The site on this S24 family peptidase from an unclassified Desulfovibrio posed a twofold chemical problem. It consisted largely of β-strands, whose exposed backbone groups need hydrogen-bond partners, and it carried nonpolar side chains that a binder would have to shield from water.

Target sequence: MLGKYANNSNLVAIRSRGDSMDKIIPEGSIILIQKLLPFENVQNGDIVMYSFEDCWSIKEFIKKNDCVIFRPHSTNNSHKDNVYTFEDMENGMEVPKIIGKVVFYGVSL

Starting minibinder, 92 residues: MKEPKKYLFKNLESGKEYILTQLKDISEEEVEIIVAISKAFVDALENGIYKYTDVSSPADKIYLKQLEDGNFLLTIVKKEDGVEHEYIIKEL

Here is the predicted structure of the unmutated complex.
């Protein structure tokens, strides 16, 4: 089973900055994200990295009949749901792009 | 609600330890998952490399061996000097 492995994984690492998900992912963690393949979808409850208006964020993904919601899980109550309705997207609003799913986070001891 | 899997990741040279917590199953085989997360984690924590892109690091060799106790020995051989760096990965 031992062998050389290629450095072409679809995993990427970022450092958590800010506190919008600190109830689940401690601030300062290393976050490991599996980038979505073109045919993959996310499920409700997944924590995702998504982009909108050239900015990215880490949030819980929730899809409803009329919208998608990107929800924080923070001890800081100033963080609010980001809600994007399908009606607005049909009327020309930019569609938020889900870059990948958070699969691991790491904390130093 | 299932408790998430956790892994102890220990750099054998420095003795530094880290806890990795799994939040989501990955669709790859377990060995490939461990190699991928180990490389991304080493790049971020040990080398200061933080990426949003799928940029492979140049030519470092990565080997993974499962030990008799079920732990993993990760070996990274740096391209630039051929030096081996070893890590233990233990499921908690």
């Amino acid at each position: 089973m031992l062998g050389k492995y290629a450095n072409n994984s679809n995993l990427v690492a970022i450092r958590s900055r800010g506190d919008s998900m600190d109830k689940i992912i401690p601030e300062g963690s290393i976050i490991l994200i599996q980038k979505l393949l073109p045919f993959e979808n996310v499920q409700n409850g997944d924590i995702v990295m998504y982009s909108f208006e050239d900015c990215w964020s880490i949030k819980e993904f929730i899809k409803k009949n009329d919208c998608v919601i990107f929800r924080p899980h923070s001890t800081n109550n100033s963080h609010k749901d980001n809600v994007y309705t399908f009606e607005d997207m049909e009327n020309g609003m930019e569609v938020p792009k889900i870059i990948g799913k958070v699969v691991f986070y790491g904390v130093s001891l | 609600m299932k408790e998430p899997k956790k892994y102890l990741f220990k750099n054998l040279e420095s003795g530094k330890e880290y806890i990795l917590t799994q939040l989501k199953d990955i669709s790859e085989e377990e060995v490939e998952i461990i190699v991928a997360i180990s490389k991304a984690f080493v790049d971020a924590l040990e080398n200061g490399i933080y990426k949003y892109t799928d940029v492979s690091s140049p030519a470092d060799k990565i080997y993974l061996k499962q030990l008799e106790d079920g732990n993993f020995l990760l070996t990274i051989v740096k391209k630039e000097d051929g030096v081996e760096h070893e890590y233990i990965i233990k499921e908690l």

All structures and outcomes here came from prediction, and no affinity was measured. In the starting model, the binder's second strand paired with the target stretch from Tyr105 to Leu109, its helix lay across target Leu11, Ile30, Leu32 and Phe104, and its third strand met the target's N-terminus. Each candidate mutated the working design, meaning the best binder so far.

## Candidate 1

For p.Glu17Asn/p.Leu23Ala/p.Thr53Lys, computed binding was essentially unaltered. The binder adopted another pose, in which none of the new residues held a steady contact. Position 17 lost its backbone hydrogen bond to target Leu109, and position 23 left target Ile24, Ile25, Val103 and Tyr105. The tie therefore said little about the original contacts, and the starting design was retained.

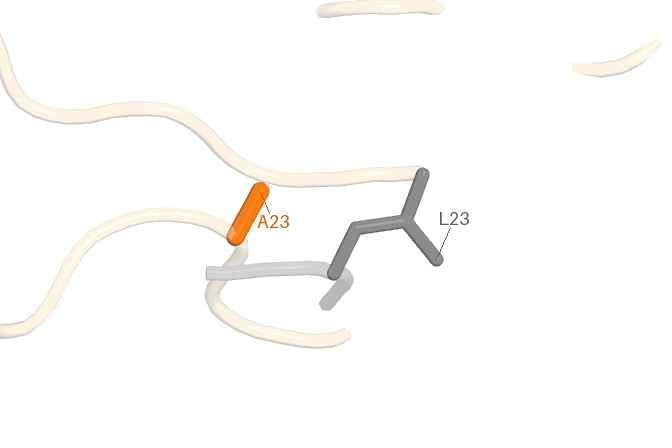
The p.Leu23Ala site, with the old binder overlaid on the new pose and no target residue near enough to draw; close-ups show old side chains gray, new ones orange and target residues blue. Here and below, any dashes link polar atoms that lie close in one sampled model; some don't hold up in repeat predictions, and the text doesn't count them.

## Candidate 2

Evaluation of p.Ala36Val/p.Ile37Leu/p.Asp60Pro predicted a looser binder than the working design. In the helix, Val36 kept target Leu11 and added Asn8, while Leu37 still lay against target Leu32 and Phe104. Pro60 lost a marginal contact with target Asn7. These contacts did not explain the decline, although β-branched valine is a poor helix former and proline constrains a loop.

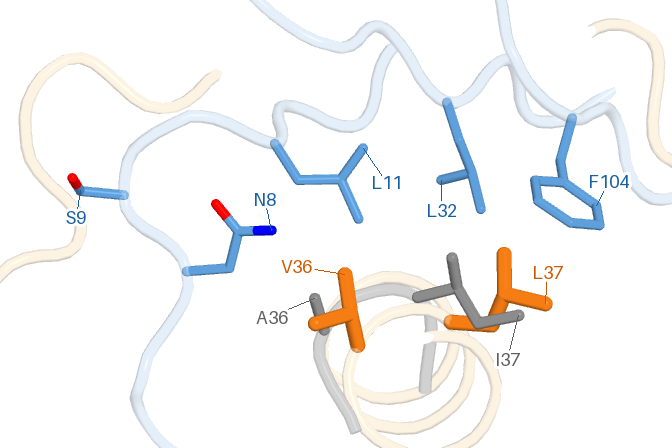
The p.Ala36Val/p.Ile37Leu sites with target Asn8, Ser9, Leu11, Leu32 and Phe104.

## Candidate 3

The p.Tyr18Lys/p.Ile19Val/p.Leu45Met variant underperformed the working design in predicted binding and could not be placed reliably. Binder Tyr18 had covered target Val107 and Ser108, and Ile19 had paired with the Val107 backbone while touching Leu109. Reducing the nonpolar surface of this strand may have mattered more than replacing the peripheral Leu45.

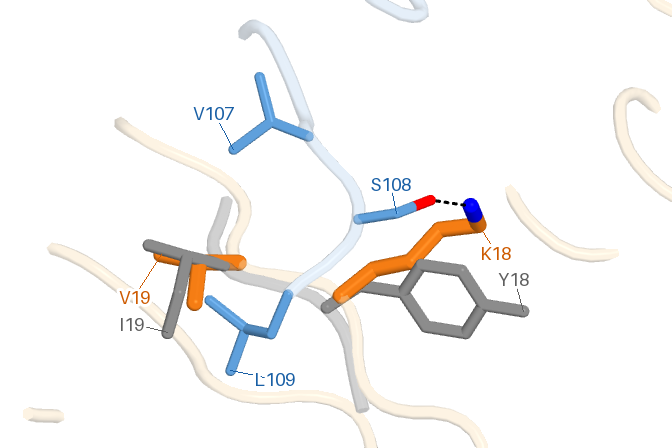
The p.Tyr18Lys/p.Ile19Val sites with target Val107, Ser108 and Leu109.

## Candidate 4

With p.Tyr7Val/p.Thr21Ile/p.Lys65Val, the modelled complex was likely no tighter or looser than before. Its pose differed, however: binder position 7 moved from target Phe104 to Val107, position 21 lost its backbone pairing with target Tyr105, and position 65 left target Leu2. The alternative arrangement was not carried forward.

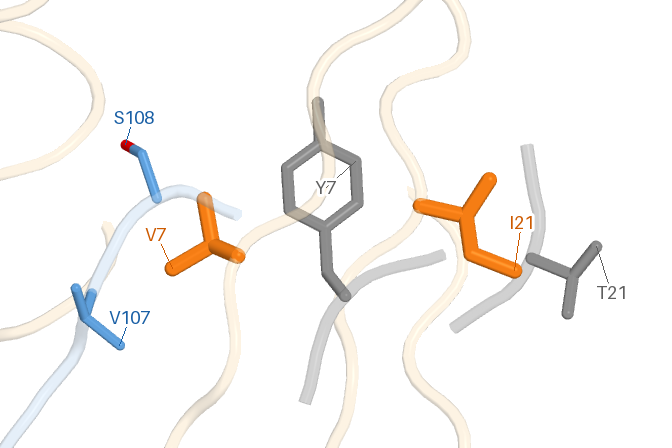
The p.Tyr7Val/p.Thr21Ile sites with target Val107 and Ser108, the old binder overlaid on the new pose.

## Candidate 5

Predicted affinity following p.Tyr7Leu/p.Leu20Met/p.Phe41Ser was about unchanged. Binder Leu7 only grazed target Phe104, and Ser41 gave up the phenyl ring's contacts with target Ile30 and Gly106. Flexible Met20, however, spread from target Gly106 to Phe104 and Tyr105, possibly offsetting the lost packing. The working design stood.

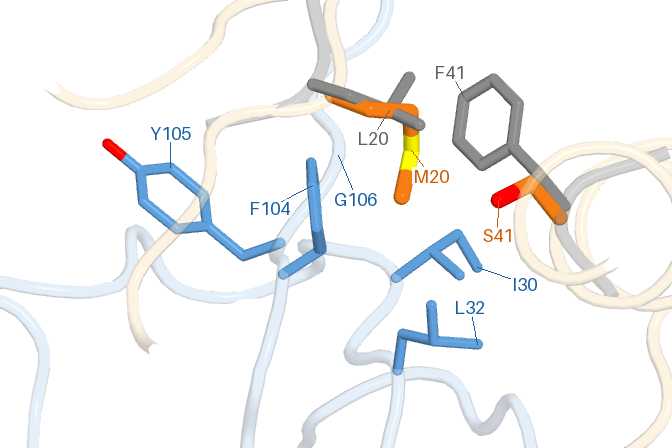
The p.Leu20Met/p.Phe41Ser sites with target Ile30, Leu32, Phe104, Tyr105 and Gly106.

## Candidate 6

The set p.Ala40Phe/p.Leu64Val/p.Lys65Glu was probably neutral for predicted binding. Where alanine had hardly reached the target, Phe40 rested on target Leu11 and Leu32, and binder Phe41 gained contacts too. Val64 remained marginal, and Glu65 lost the packing against target Leu2. The added hydrophobic contact brought no net benefit, and the set was not kept.

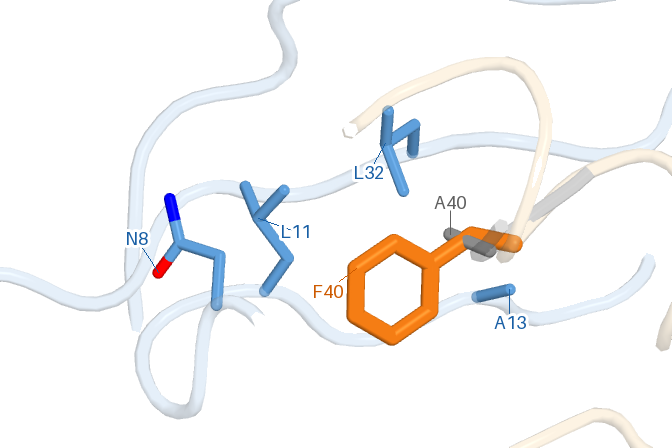
The p.Ala40Phe site with target Asn8, Leu11, Ala13 and Leu32.

## Candidate 7

For p.Ala44Ser/p.Leu45Tyr/p.Tyr63Asp, the calculation gave much the same binding. Small Ser44 preserved the helix's contact with target Ile30. Tyr45 engaged Ile30 more fully than leucine had and hydrogen-bonded to the target Gly106 backbone, whereas Asp63 lost the ring's packing on target Lys4. Gain and loss may have cancelled, and the working design remained.

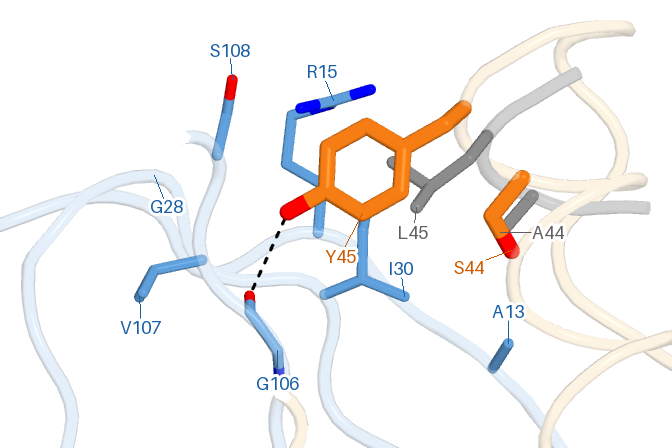
The p.Ala44Ser/p.Leu45Tyr sites with target residues including Arg15, Ile30 and Gly106.

## Candidate 8

When p.Gln22Ile/p.Ile26His/p.Phe41Trp was assessed, it was predicted to bind far more loosely, with no dependable pose. Binder Gln22 and Ile26 had both contacted target Phe104, and Phe41 had covered target Ile30 and Gly106. Tryptophan may have been too large where serine had been tolerated, but the changes around Phe104 could equally have been responsible.

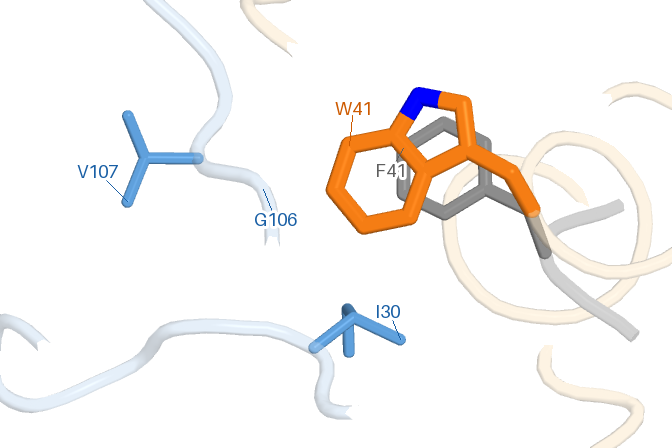
The p.Phe41Trp site with target Ile30, Gly106 and Val107.

## Candidate 9

The p.Tyr52Pro/p.Ala59Glu/p.Lys61Leu variant outperformed the working design in modelled binding and replaced it. Loop position 52 left target Met49 and lightly touched target Leu11 and Ala13, while Glu59 made no steady contact. Leu61 kept the packing against target Lys4 but removed a positive charge beside it. Less repulsion and a stiffer loop were plausible explanations, though neither was isolated.

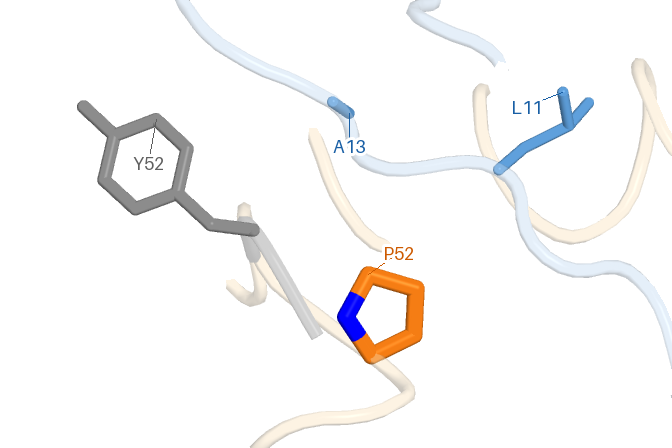
The p.Tyr52Pro site with target Leu11 and Ala13, the old binder overlaid on the new pose.

## Candidate 10

The complex bearing p.Thr21Met/p.Lys24His/p.Ile49Glu was predicted to be tighter, and this became the working design. Met21 preserved both backbone pairing and packing with target Tyr105. His24 exchanged a salt bridge to target Asp46 for a hydrogen bond, kept its hold on target Val103 and added Lys101. Glu49 only brushed target Ala13 and Ile14, but binder Ala44 and Tyr50 gained contacts with target Ala13 and Leu11, respectively, suggesting a better-seated helix end and loop.

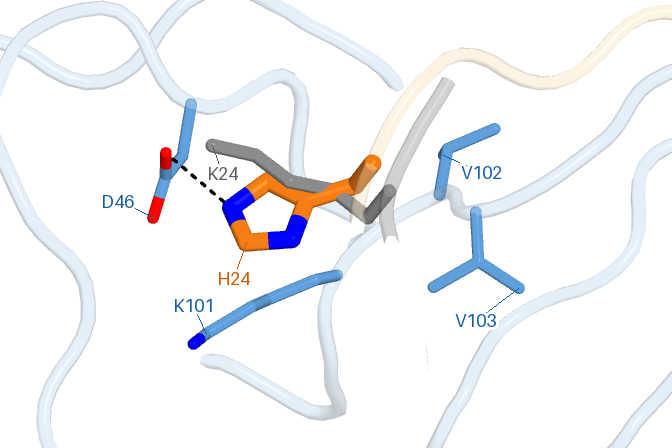
The p.Lys24His site with target Asp46, Lys101, Val102 and Val103.

## Candidate 11

Computed affinity after p.Leu12Lys/p.Ile33Tyr/p.Ala36Met was higher, and all three mutations were carried forward. Binder position 12 stayed off the interface, and Tyr33 took over isoleucine's contact with target Phe104. Met36 packed against target Ser9 and Leu11, which alanine had scarcely reached. A long, unbranched side chain may have suited this gap better than the earlier valine, although neither was tested alone.

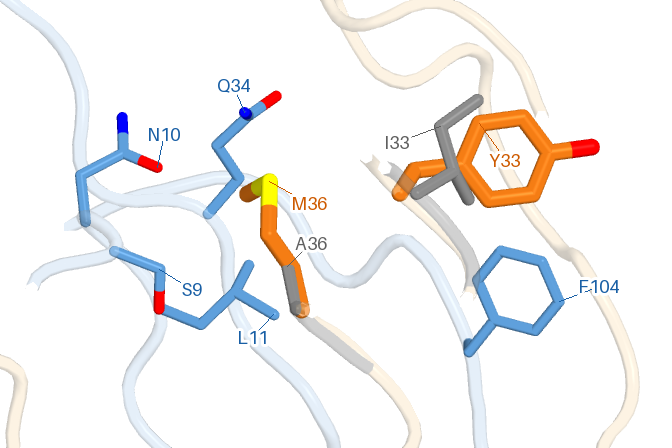
The p.Ile33Tyr/p.Ala36Met sites with target Ser9, Asn10, Leu11, Gln34 and Phe104.

## Candidate 12

The combination p.Ala44Gly/p.Leu64Lys/p.Phe72His was probably a much worse binder, by prediction, and shifted the pose. Gly44 lacked the methyl group that had met target Ala13 and Ile30. Lys64 touched target Tyr5 but lost the backbone hydrogen bond to target Gly3, and binder Tyr50 released target Ser9 and Leu11. Position 72 contacted the target in neither form, so any effect there was presumably on the binder's fold.

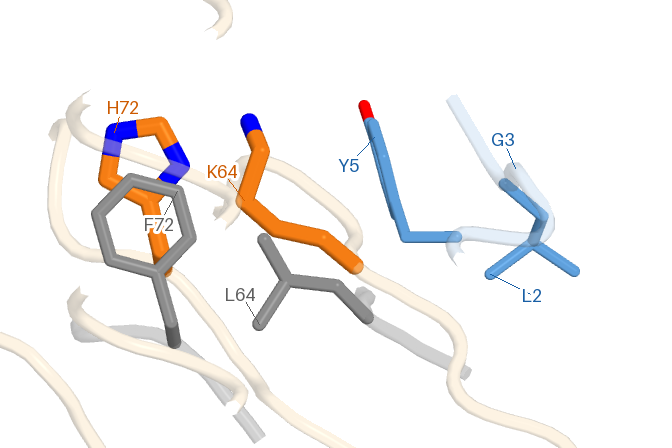
The p.Leu64Lys/p.Phe72His sites with target Leu2, Gly3 and Tyr5.

## Candidate 13

Calculations on p.Glu28Tyr/p.Ala40Ser/p.Tyr50Glu indicated far weaker binding and gave no trustworthy pose. Binder Glu28 had hydrogen-bonded to target Gln34, and Ala40 had made only light contacts. Tyr50 had hydrogen-bonded to target Ser9, covered Leu11 and Ala13, and paired with the Ala13 backbone. Glutamate seemed a poor substitute for a ring on that nonpolar patch, though it was not the only suspect.

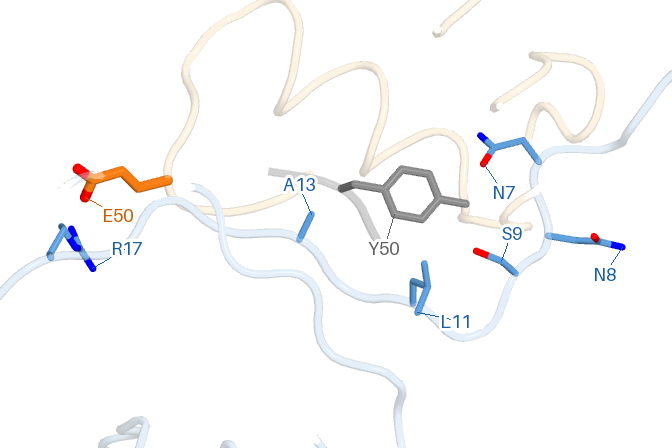
The p.Tyr50Glu site with target residues including Ser9, Leu11 and Ala13, the variant overlaid on the earlier pose.

## Candidate 14

Evaluating p.Ile26Thr/p.Val31Asn/p.Phe72Ile yielded a much looser predicted binder. The smaller, polar Thr26 kept target Val103 but lost Gln34, and Asn31 lost a faint contact with target Tyr5. Ile72 stayed off the interface. Unmutated binder residues His24, Met36 and Ala44 also shed contacts, suggesting a wider disturbance of the fit.

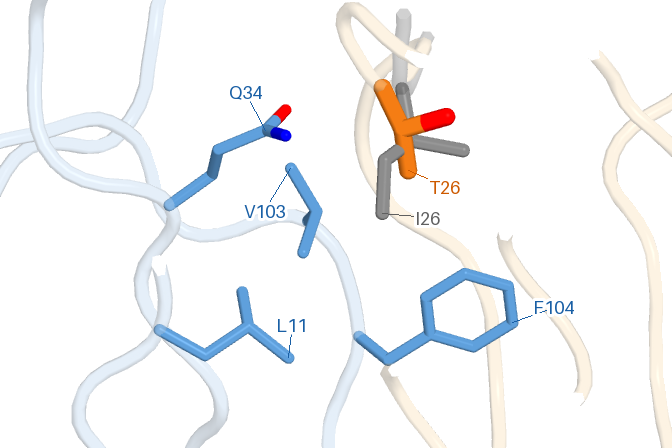
The p.Ile26Thr site with target Leu11, Gln34, Val103 and Phe104.

## Candidate 15

The p.Gly48Tyr/p.Glu59Arg/p.Leu64His variant fell short of the working design in predicted binding. The pose shifted, with binder Tyr48 and Tyr50 lying against target Arg15. Binder Glu59 had by this stage acquired a hydrogen bond to the target Asn7 backbone, which Arg59 lost, and His64 no longer paired with target Gly3. The new loop contacts apparently did not compensate for loosening the target's N-terminal segment.

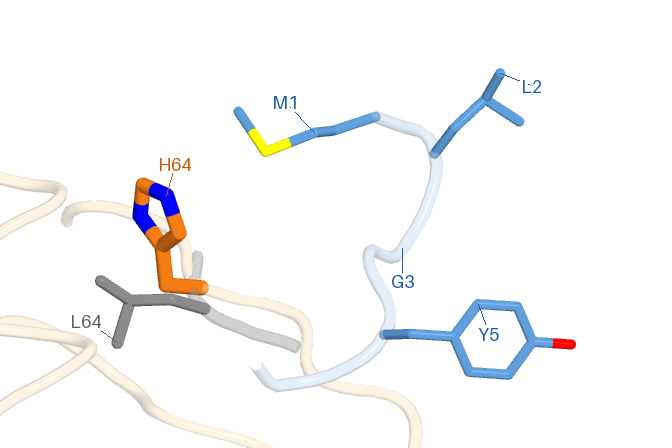
The p.Leu64His site with target Met1, Leu2, Gly3 and Tyr5.

## Candidate 16

The complex formed with p.Glu17Met/p.Val31Tyr/p.Phe41Val was expected to be far looser. Met17 preserved the contacts with target Leu109, and Tyr31 remained marginal. Val41 moved from target Ile30 and Gly106 to Leu32, while binder Ala44 and Tyr50 lost contacts. Lost aromatic packing was a possible cause, but the neutral serine-bearing candidate implied that the need for Phe41 depended on its neighbors.

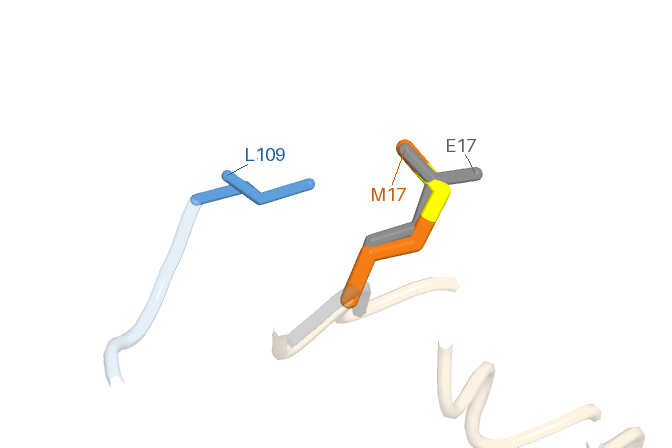
The p.Glu17Met site with target Leu109.

## Candidate 17

Modelled affinity following p.Tyr7Leu/p.Met21Ala/p.Met36Leu was much lower, and no pose could be assigned with confidence. Binder Tyr7 had touched target Phe104, but leucine there had been tolerated in an earlier background. Suspicion therefore fell more on Ala21, with little side chain to offer target Tyr105, and on Leu36, shorter and more branched than the methionine against target Ser9 and Leu11.

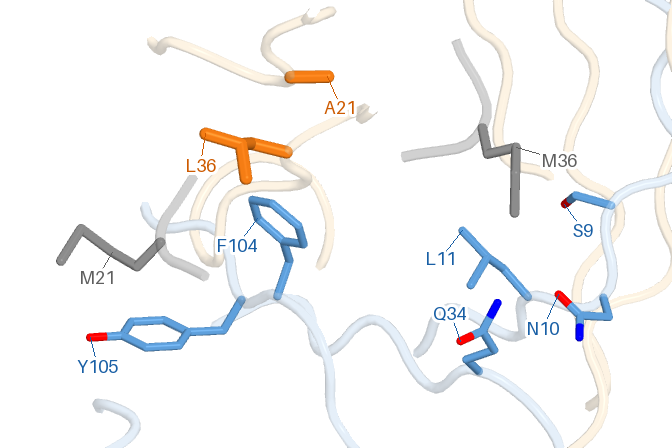
The p.Met21Ala/p.Met36Leu sites with target residues including Ser9, Leu11 and Tyr105, the variant overlaid on the earlier pose.

## Candidate 18

The set p.His24Lys/p.Pro52Tyr/p.Leu61Lys, which restored three starting residues, was predicted to make a far worse binder. Lys24 regained the salt bridge to target Asp46, but the pose shifted. Tyr52 kept target Val12 and reached Ile99 while losing proline's contacts with target Asn10 and Leu11, and Lys61 left target Lys4. Binder Met36, Ala44 and Tyr50 lost contacts too. The result supported His24, Pro52 and Leu61 as a group without distinguishing among them.

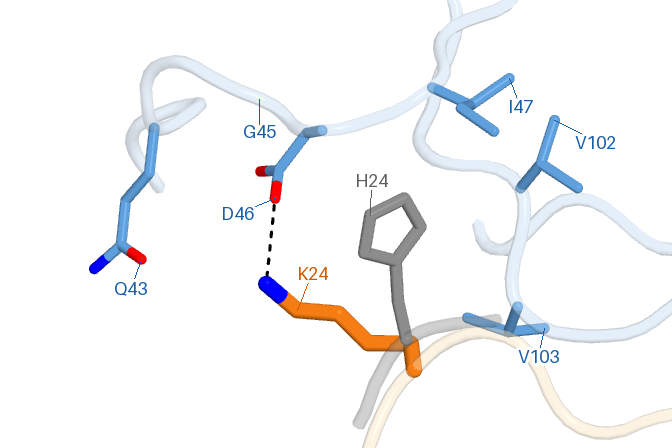
The p.His24Lys site with target residues including Asp46, Ile47 and Val103.

## The resulting design

Candidate 11 was the best overall, combining the mutations of candidates 9, 10 and 11. It was predicted to bind far better than the starting design, through a confidently modelled interface.

Final sequence: MKEPKKYLFKNKESGKEYILMQLHDISEEEVEYIVMISKAFVDALENGEYKPTDVSSPEDLIYLKQLEDGNFLLTIVKKEDGVEHEYIIKEL

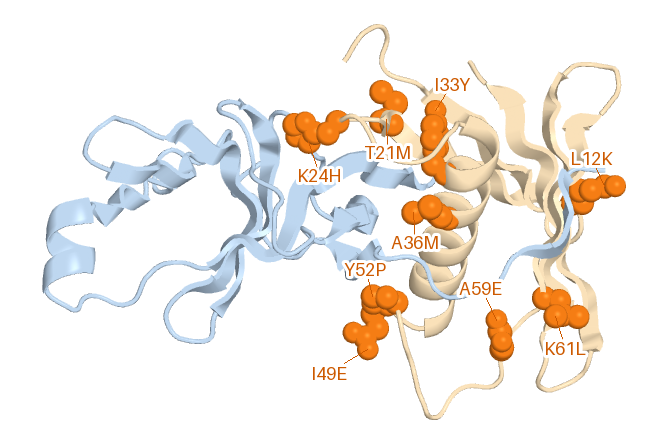
The final complex, with the target pale blue, the binder pale orange and side chains that differ from the start as orange spheres.

The predictions favored backbone pairing along two target segments. Binder residues 17, 19, 21, 23 and 24 paired with the stretch from target Val103 to Leu109, and binder residues 62 and 64 with target Tyr5 and Gly3. Around that pairing, they favored nonpolar or aromatic bulk at binder positions 18, 19, 21, 23 and 26, histidine at 24 beside target Asp46, and uncharged leucine at 61 beside target Lys4.

On the helix, the favored design placed Tyr33 and Ile37 against target Phe104, long Met36 against target Leu11, and Phe41 and small Ala44 against target Ile30. In the following loop, binder Tyr50 and Pro52 covered target residues between Ser9 and Ala13, and Glu59 bonded to the target Asn7 backbone.

The predictions disfavored sets that put polar residues at binder position 26, charge at 18 or 50, glycine at 44, alanine at 21, or lysine or histidine at 64, and sets that replaced Phe72. Neither extra bulk nor a restored salt bridge ensured better predicted binding. Because mutations always came in groups, each single-position preference remained an inference.